# Fitting a minibinder to a bacterial four-helix bundle

A phenylalanine in a loop near the start of the chain marks this site on the target, a bacterial four-helix bundle protein. Beside it lie helices bearing both hydrophobic and charged side chains.

Target sequence: MEQKKFNLEERLIEFCVLALEAIEELPNTKVGKYFEDQIMRSCSSPALNYGEAQAAESRKDFIHKMKIILKELRETSISFKILSRKGVLNTDKSKATMQEVGELIAIFTKSIETAEKNS

Starting binder, 67 residues: MLPEEFKEIFKEIKKFVFKNFKRILLFYALISSLKRISRNPNLTPEEKLEEQIEVMKEALEELKEEE

A model of the two together, with the target as the first chain:
Amino acid sequence: MEQKKFNLEERLIEFCVLALEAIEELPNTKVGKYFEDQIMRSCSSPALNYGEAQAAESRKDFIHKMKIILKELRETSISFKILSRKGVLNTDKSKATMQEVGELIAIFTKSIETAEKNS
Amino acid sequence: MLPEEFKEIFKEIKKFVFKNFKRILLFYALISSLKRISRNPNLTPEEKLEEQIEVMKEALEELKEEE
Repeated sequence: MEQKKFNLEERLIEFCVLALEAIEELPNTKVGKYFEDQIMRSCSSPALNYGEAQAAESRKDFIHKMKIILKELRETSISFKILSRKGVLNTDKSKATMQEVGELIAIFTKSIETAEKNS
Repeated sequence: MLPEEFKEIFKEIKKFVFKNFKRILLFYALISSLKRISRNPNLTPEEKLEEQIEVMKEALEELKEEE
């Protein structure tokens, strides 16, 4: 597969990797293990759903998968905000993850809003 | 020369955006990428424009393939 400077699927994969690297710094506690497990699922779901959507879904099925992606991005964002407020995760990688997930949320939110207005 | 090329490519991208959801999604992903380049402190103004033009060329090719 050719490496491109503009590739949303790759951006979602890179986001997942960044989030996974950020949670490596969670403490080995019940809270840390709980959020590690939750974030592993929610941060990987966007790339997986986007990849599946490329496989010839109908337009309505495509929009539905994009809404699922948005939901998972929001869950990831809130999980990181909780960990930041609790003071258990405050590293450069966690801050970069929170910045990127905010940008991804904006992409999907605006896209869904625009598509629903034009339909 | 680069500012004019930016404008021309952006105009072409806008022509395709509102035909379907996938193009709308790629458009907002493009806008996000352009803003990120603009905010990159490690790039000169000329380097920012060069990267933005390349990203827009790649986005335009992907938008054309979504017909």

All structures and effects here come from computation, not from experiment. Swaps are always in the binder, and target residues are identified as such. Each mutant is built on and compared with the baseline, the best design so far.

## 1. L26Y+E62R

Q: What does L26Y+E62R do?

A: Predicted binding is essentially unchanged, and the baseline stays. In helix 2, tyrosine lies against target F6 as leucine did. In helix 3, E62 has no stable contact, and arginine only grazes target Q3 and F6.

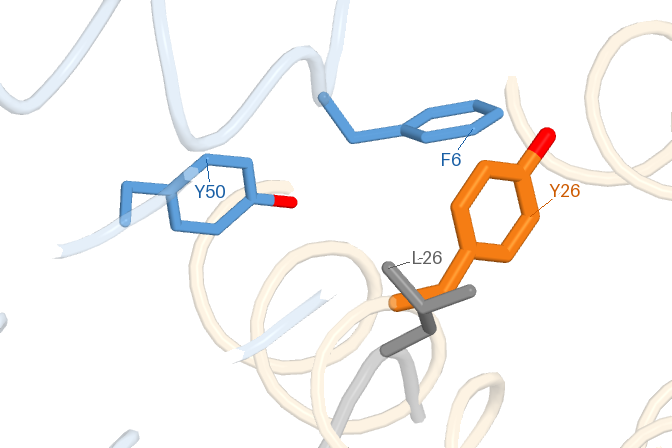
L26Y near target F6 and Y50, with the old side chain gray, the new one orange and target residues blue. The close-ups each come from a single predicted structure, whose polar contacts are dashed; the discussion ignores those that don't recur across predictions.

## 2. A29L+V55A

Q: How does A29L+V55A fare?

A: It is predicted to be severely damaging and is dropped. Baseline A29 sits against target F6, L8 and I107, and V55 against target K5 and F6. The mutant has no reliable pose, so the cause remains open.

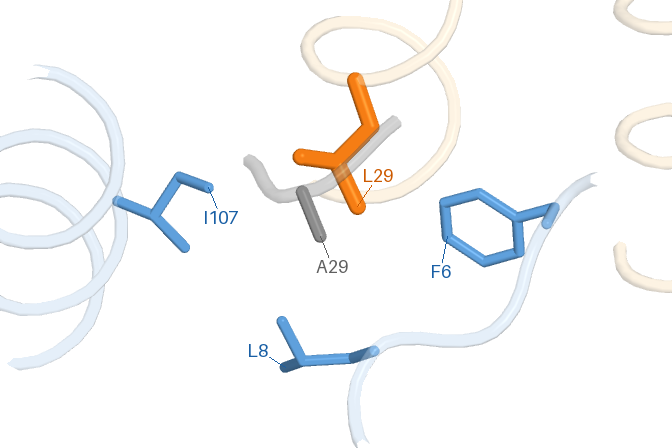
A29L overlaid on the baseline pose, with target F6, L8 and I107.

## 3. K35Y+E54K

Q: What follows from K35Y+E54K?

A: Predicted binding is reduced, so the baseline stands. K35Y removes a like charge near target K110 but makes no lasting contact. E54K loses contact with target K5, plausibly through repulsion. Binder R39 also loses its salt bridge to target E103.

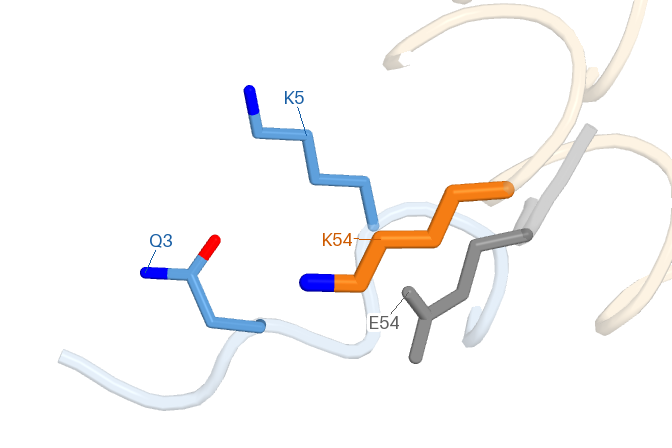
E54K with target Q3 and K5.

## 4. L30P+R39Q

Q: What happens with L30P+R39Q?

A: The mutant is far inferior by the score and is discarded. Baseline L30 touches target F6 and R39 pairs with target E103, but the mutant cannot be placed confidently. Proline may disrupt helix 2, and neutral glutamine cannot form a salt bridge.

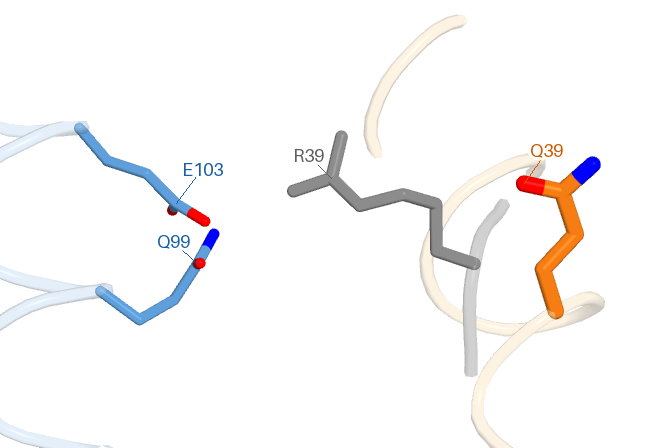
R39Q overlaid on the baseline pose, with target Q99 and E103.

## 5. P3E+A29F

Q: How does P3E+A29F compare?

A: It is predicted to be advantageous and becomes the baseline. Position 3, in helix 1, has no steady contact either way. F29 keeps alanine's contacts with target F6, L8 and I107 and adds N7 and R11. The ring probably fills spare room, although neither swap is tried alone.

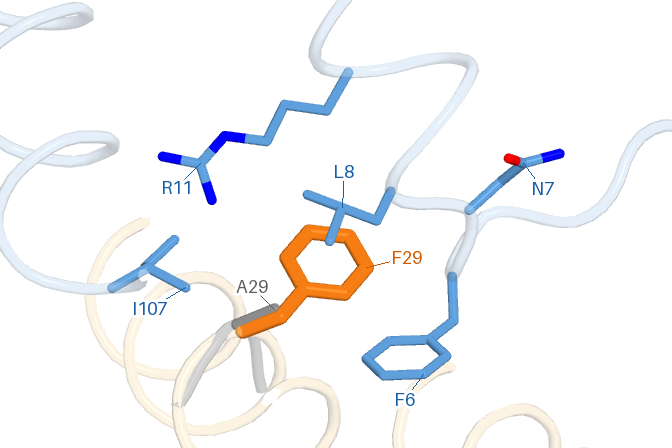
A29F with target F6, N7, L8, R11 and I107.

## 6. F21Y+E51T

Q: What comes of F21Y+E51T?

A: Predicted binding is sharply reduced, and neither swap is kept. Baseline F21 nestles among target residues including F62, I63, M66 and I112, where a hydroxyl may be costly to bury. Threonine cannot replace the salt bridge from E51 to target K5. Without a dependable pose, both explanations are tentative.

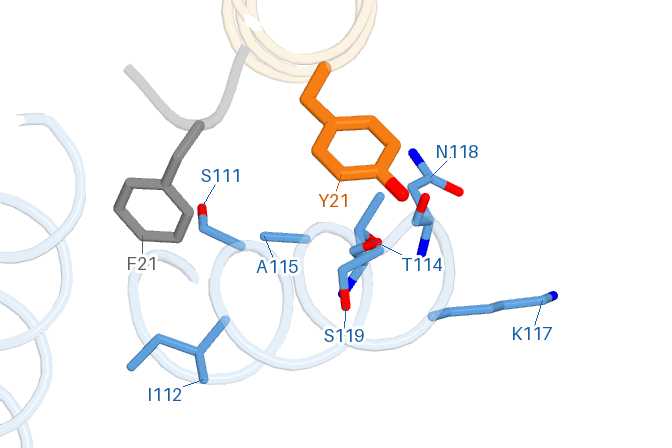
F21Y overlaid on the baseline pose, with target S111, I112, T114, A115 and N118.

## 7. F16L+L25V+S32D

Q: Where does F16L+L25V+S32D land?

A: It is superior by the score, and all three swaps carry forward. S32D turns a hydrogen bond with target R11 into a salt bridge, perhaps outweighing repulsion from target E103. V25 retains leucine's contacts with target L8, M66, F108 and S111 but loses F62. Position 16 stays off the interface, while binder F21 shifts toward target S58 and R59.

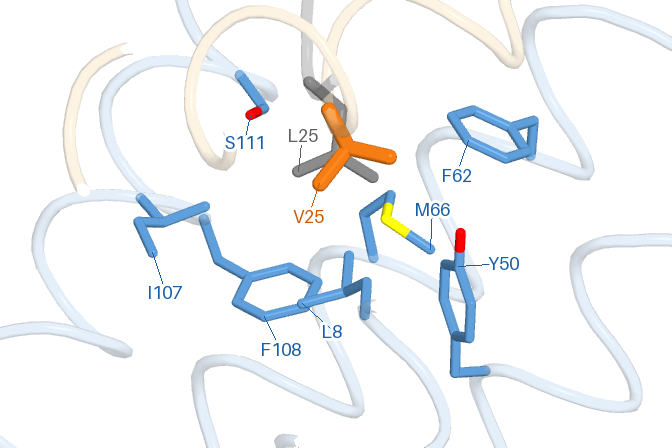
L25V with target L8, Y50, F62, M66, F108 and S111.

## 8. L63M+E66L

Q: What is the effect of L63M+E66L?

A: Predicted binding is improved, making this the new baseline. Neither helix 3 position holds a target contact before or after, so the cause is unclear. Elsewhere, binder F18 reaches target N118 and binder V25 meets target F62, suggesting an indirect adjustment.

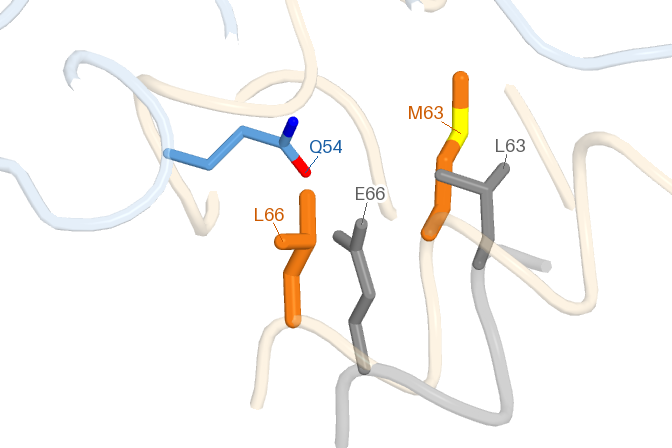
E66L and L63M, with target Q54.

## 9. F29W+S33A+E51Q

Q: How does F29W+S33A+E51Q turn out?

A: It is predicted to be strongly damaging and is set aside. Tryptophan touches the same target residues as F29, position 33 still brushes target F6, and Q51 loses a faint contact with target K5. Binder F18 leaves target T114 and N118, so the larger ring may displace the binder.

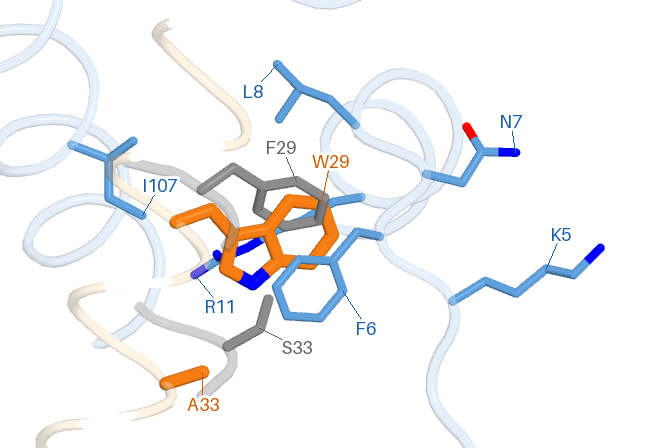
F29W and S33A with target K5, F6, N7, L8, R11 and I107.

## 10. S33M+R36Y

Q: What does S33M+R36Y change?

A: The pair is predicted to be tolerated but is not adopted. Methionine settles against target K5 and F6, where serine only skimmed F6. R36Y gives up salt bridges to target E100 and E103 but also removes a like charge near target R11. Gains and losses may cancel.

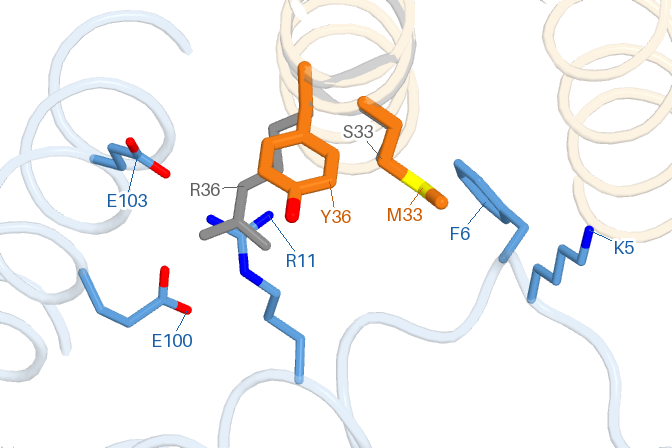
R36Y and S33M with target K5, F6, R11, E100 and E103.

## 11. V25P+M63L

Q: What results from V25P+M63L?

A: This mutant is inferior by the score, and the baseline holds. Proline loses valine's contacts with target L8, M66 and F108, touching only Y50, F62 and S111, and may distort helix 2. Restoring L63 makes no target contact but could also contribute.

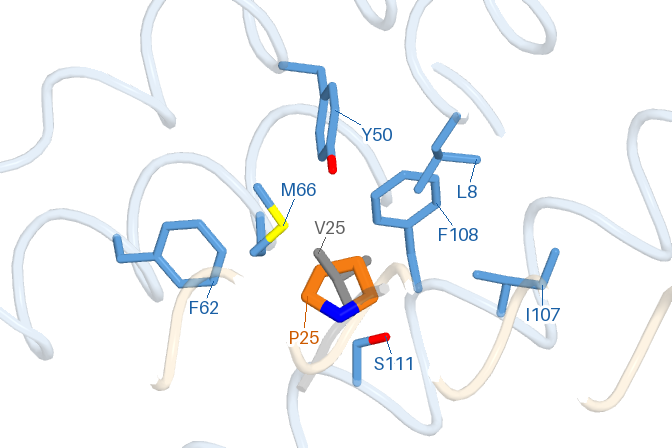
V25P with target L8, Y50, F62, M66, F108 and S111.

## 12. F21L+L30M+D32K

Q: How does F21L+L30M+D32K perform?

A: Predicted binding is greatly reduced, and the mutant is dropped. In the baseline, F21 contacts target S58, R59 and F62, L30 contacts target F6, and D32 pairs with target R11. No trustworthy pose emerges, but a lysine facing that arginine would be expected to repel it.

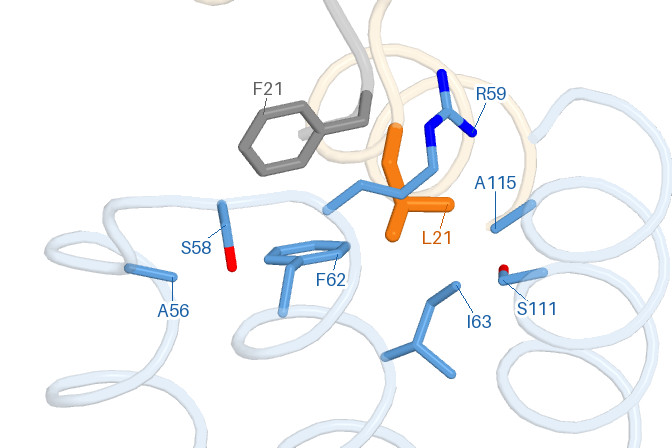
F21L overlaid on the baseline pose, with target S58, R59, F62 and I63.

## 13. L26R+Y28S+R36P

Q: What about L26R+Y28S+R36P?

A: By the score it is far inferior, so nothing carries forward. Its placement is uncertain, and each swap is suspect. L26R puts charge beside target F6. Y28S removes a ring that covers target I107, K110 and S111 and hydrogen-bonds to T114. R36P replaces a salt-bridging residue with a helix breaker.

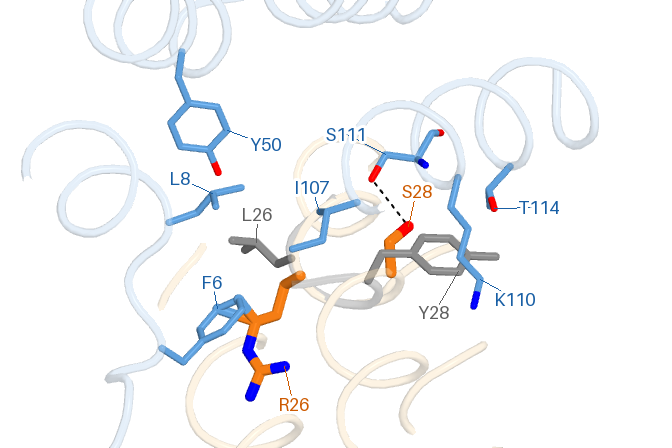
Y28S and L26R with target F6, I107, K110, S111 and T114.

## 14. L26V+A59V

Q: What does L26V+A59V bring?

A: The pair is predicted to be damaging and is not kept. L26 and A59 both rest on target F6, whereas V26 only brushes target Y50 and V59 hardly reaches F6. Binder L30 loses F6 too, suggesting that these branched side chains fit poorly around the ring.

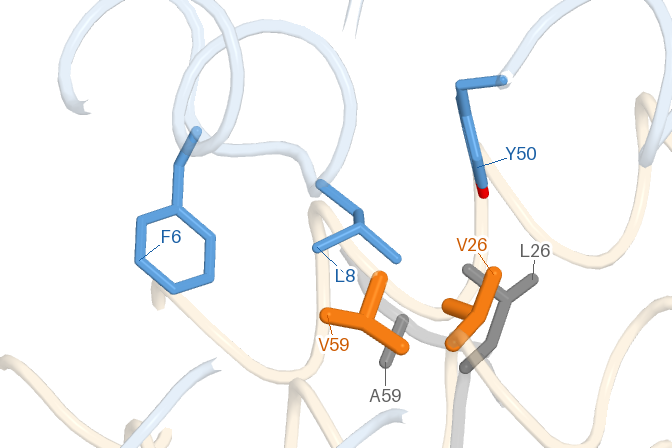
L26V and A59V with target F6, L8 and Y50.

## 15. V25L+F29M

Q: Where does V25L+F29M rank?

A: It is much inferior by the score, leaving the baseline in place. Leucine contacts the same target residues as valine. Methionine keeps four of the target partners of F29 but loses I107, and binder F18 leaves target T114 and N118. A flexible chain may fill this space less well than a ring.

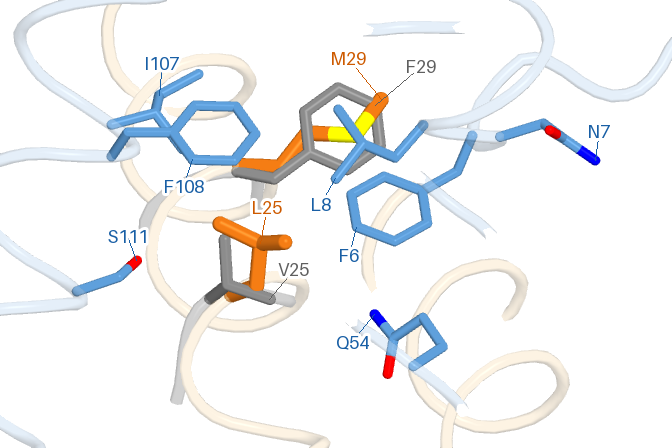
V25L and F29M with target F6, N7, L8, I107, F108 and S111.

## 16. F21L+K22Y+L30M

Q: What happens with F21L+K22Y+L30M?

A: Predicted binding is heavily reduced, and the swaps are discarded. L21 keeps target F62 but trades S58 and R59 for I63 and A115. Y22 hydrogen-bonds to target Y50 and Q54, replacing lysine's bonds to the target backbone at Q54 and A56. M30 still touches target F6. Binder V25 loses target L8 and F108, so the new bonds may come at the cost of hydrophobic packing.

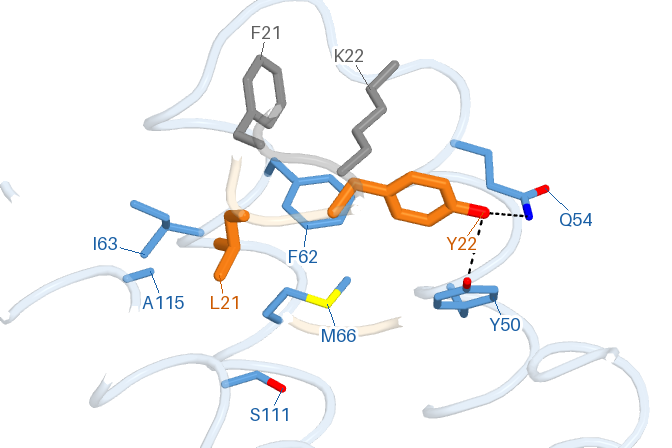
K22Y and F21L with target Y50, Q54, F62, I63 and A115.

## 17. Y28W+R36E

Q: How does Y28W+R36E fare?

A: Predicted binding is about unchanged, and the baseline remains. Tryptophan preserves tyrosine's contacts with target I107, K110 and S111 and its hydrogen bond to T114. E36 forfeits the salt bridges to target E100 and E103 and sits near the like-charged E103. As in mutant 10, R36 appears replaceable.

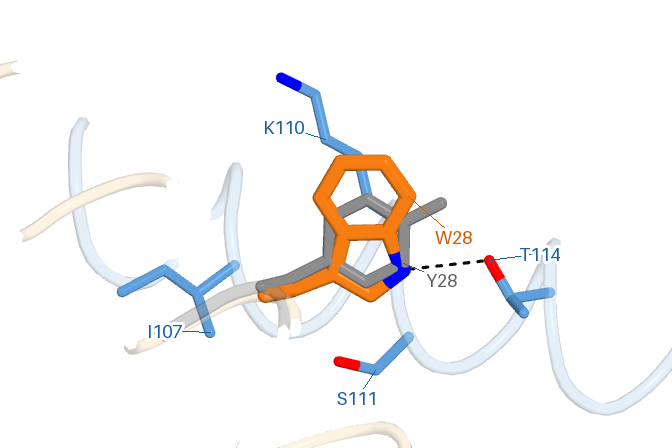
Y28W with target I107, K110, S111 and T114.

## The resulting design

The best design is mutant 8, carrying P3E+F16L+L25V+A29F+S32D+L63M+E66L. It is far superior to the start by the score, with a confidently predicted interface.

Final sequence: MLEEEFKEIFKEIKKLVFKNFKRIVLFYFLIDSLKRISRNPNLTPEEKLEEQIEVMKEALEEMKELE

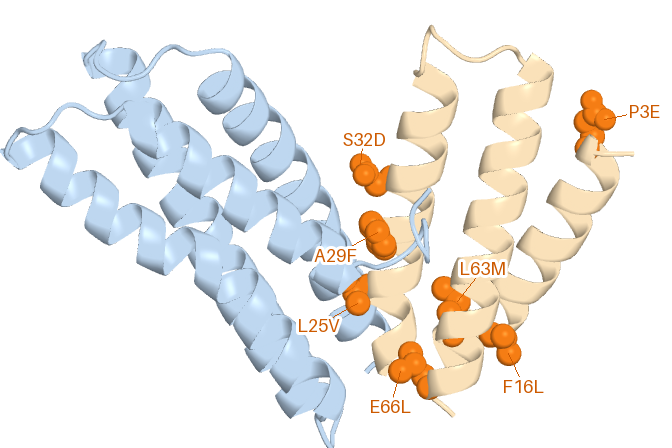
The final complex, with the target pale blue, the binder pale orange and side chains that differ from the start as orange spheres.

## What this target wants

The predictions favor a hydrophobic face on binder helix 2, though grouped swaps leave individual credit uncertain. That face has phenylalanine at 21 against target F62, valine at 25 against target L8, M66 and F108, and phenylalanine at 29 between target F6 and I107. Position 28 suits an aromatic that can hydrogen-bond to target T114, which binder F18 also touches.

Binder L26, L30 and A59 surround target F6, with tyrosine tolerated at 26. Among polar contacts, the predictions favor D32 opposite target R11, R39 opposite target E103, and K22 and E58 bonded to the target's loop backbones. Position 36 is more forgiving.

They disfavor mutants with proline in helix 2, lysine at 32 or 54, valines at 26 and 59, or a replacement for either F21 or F29.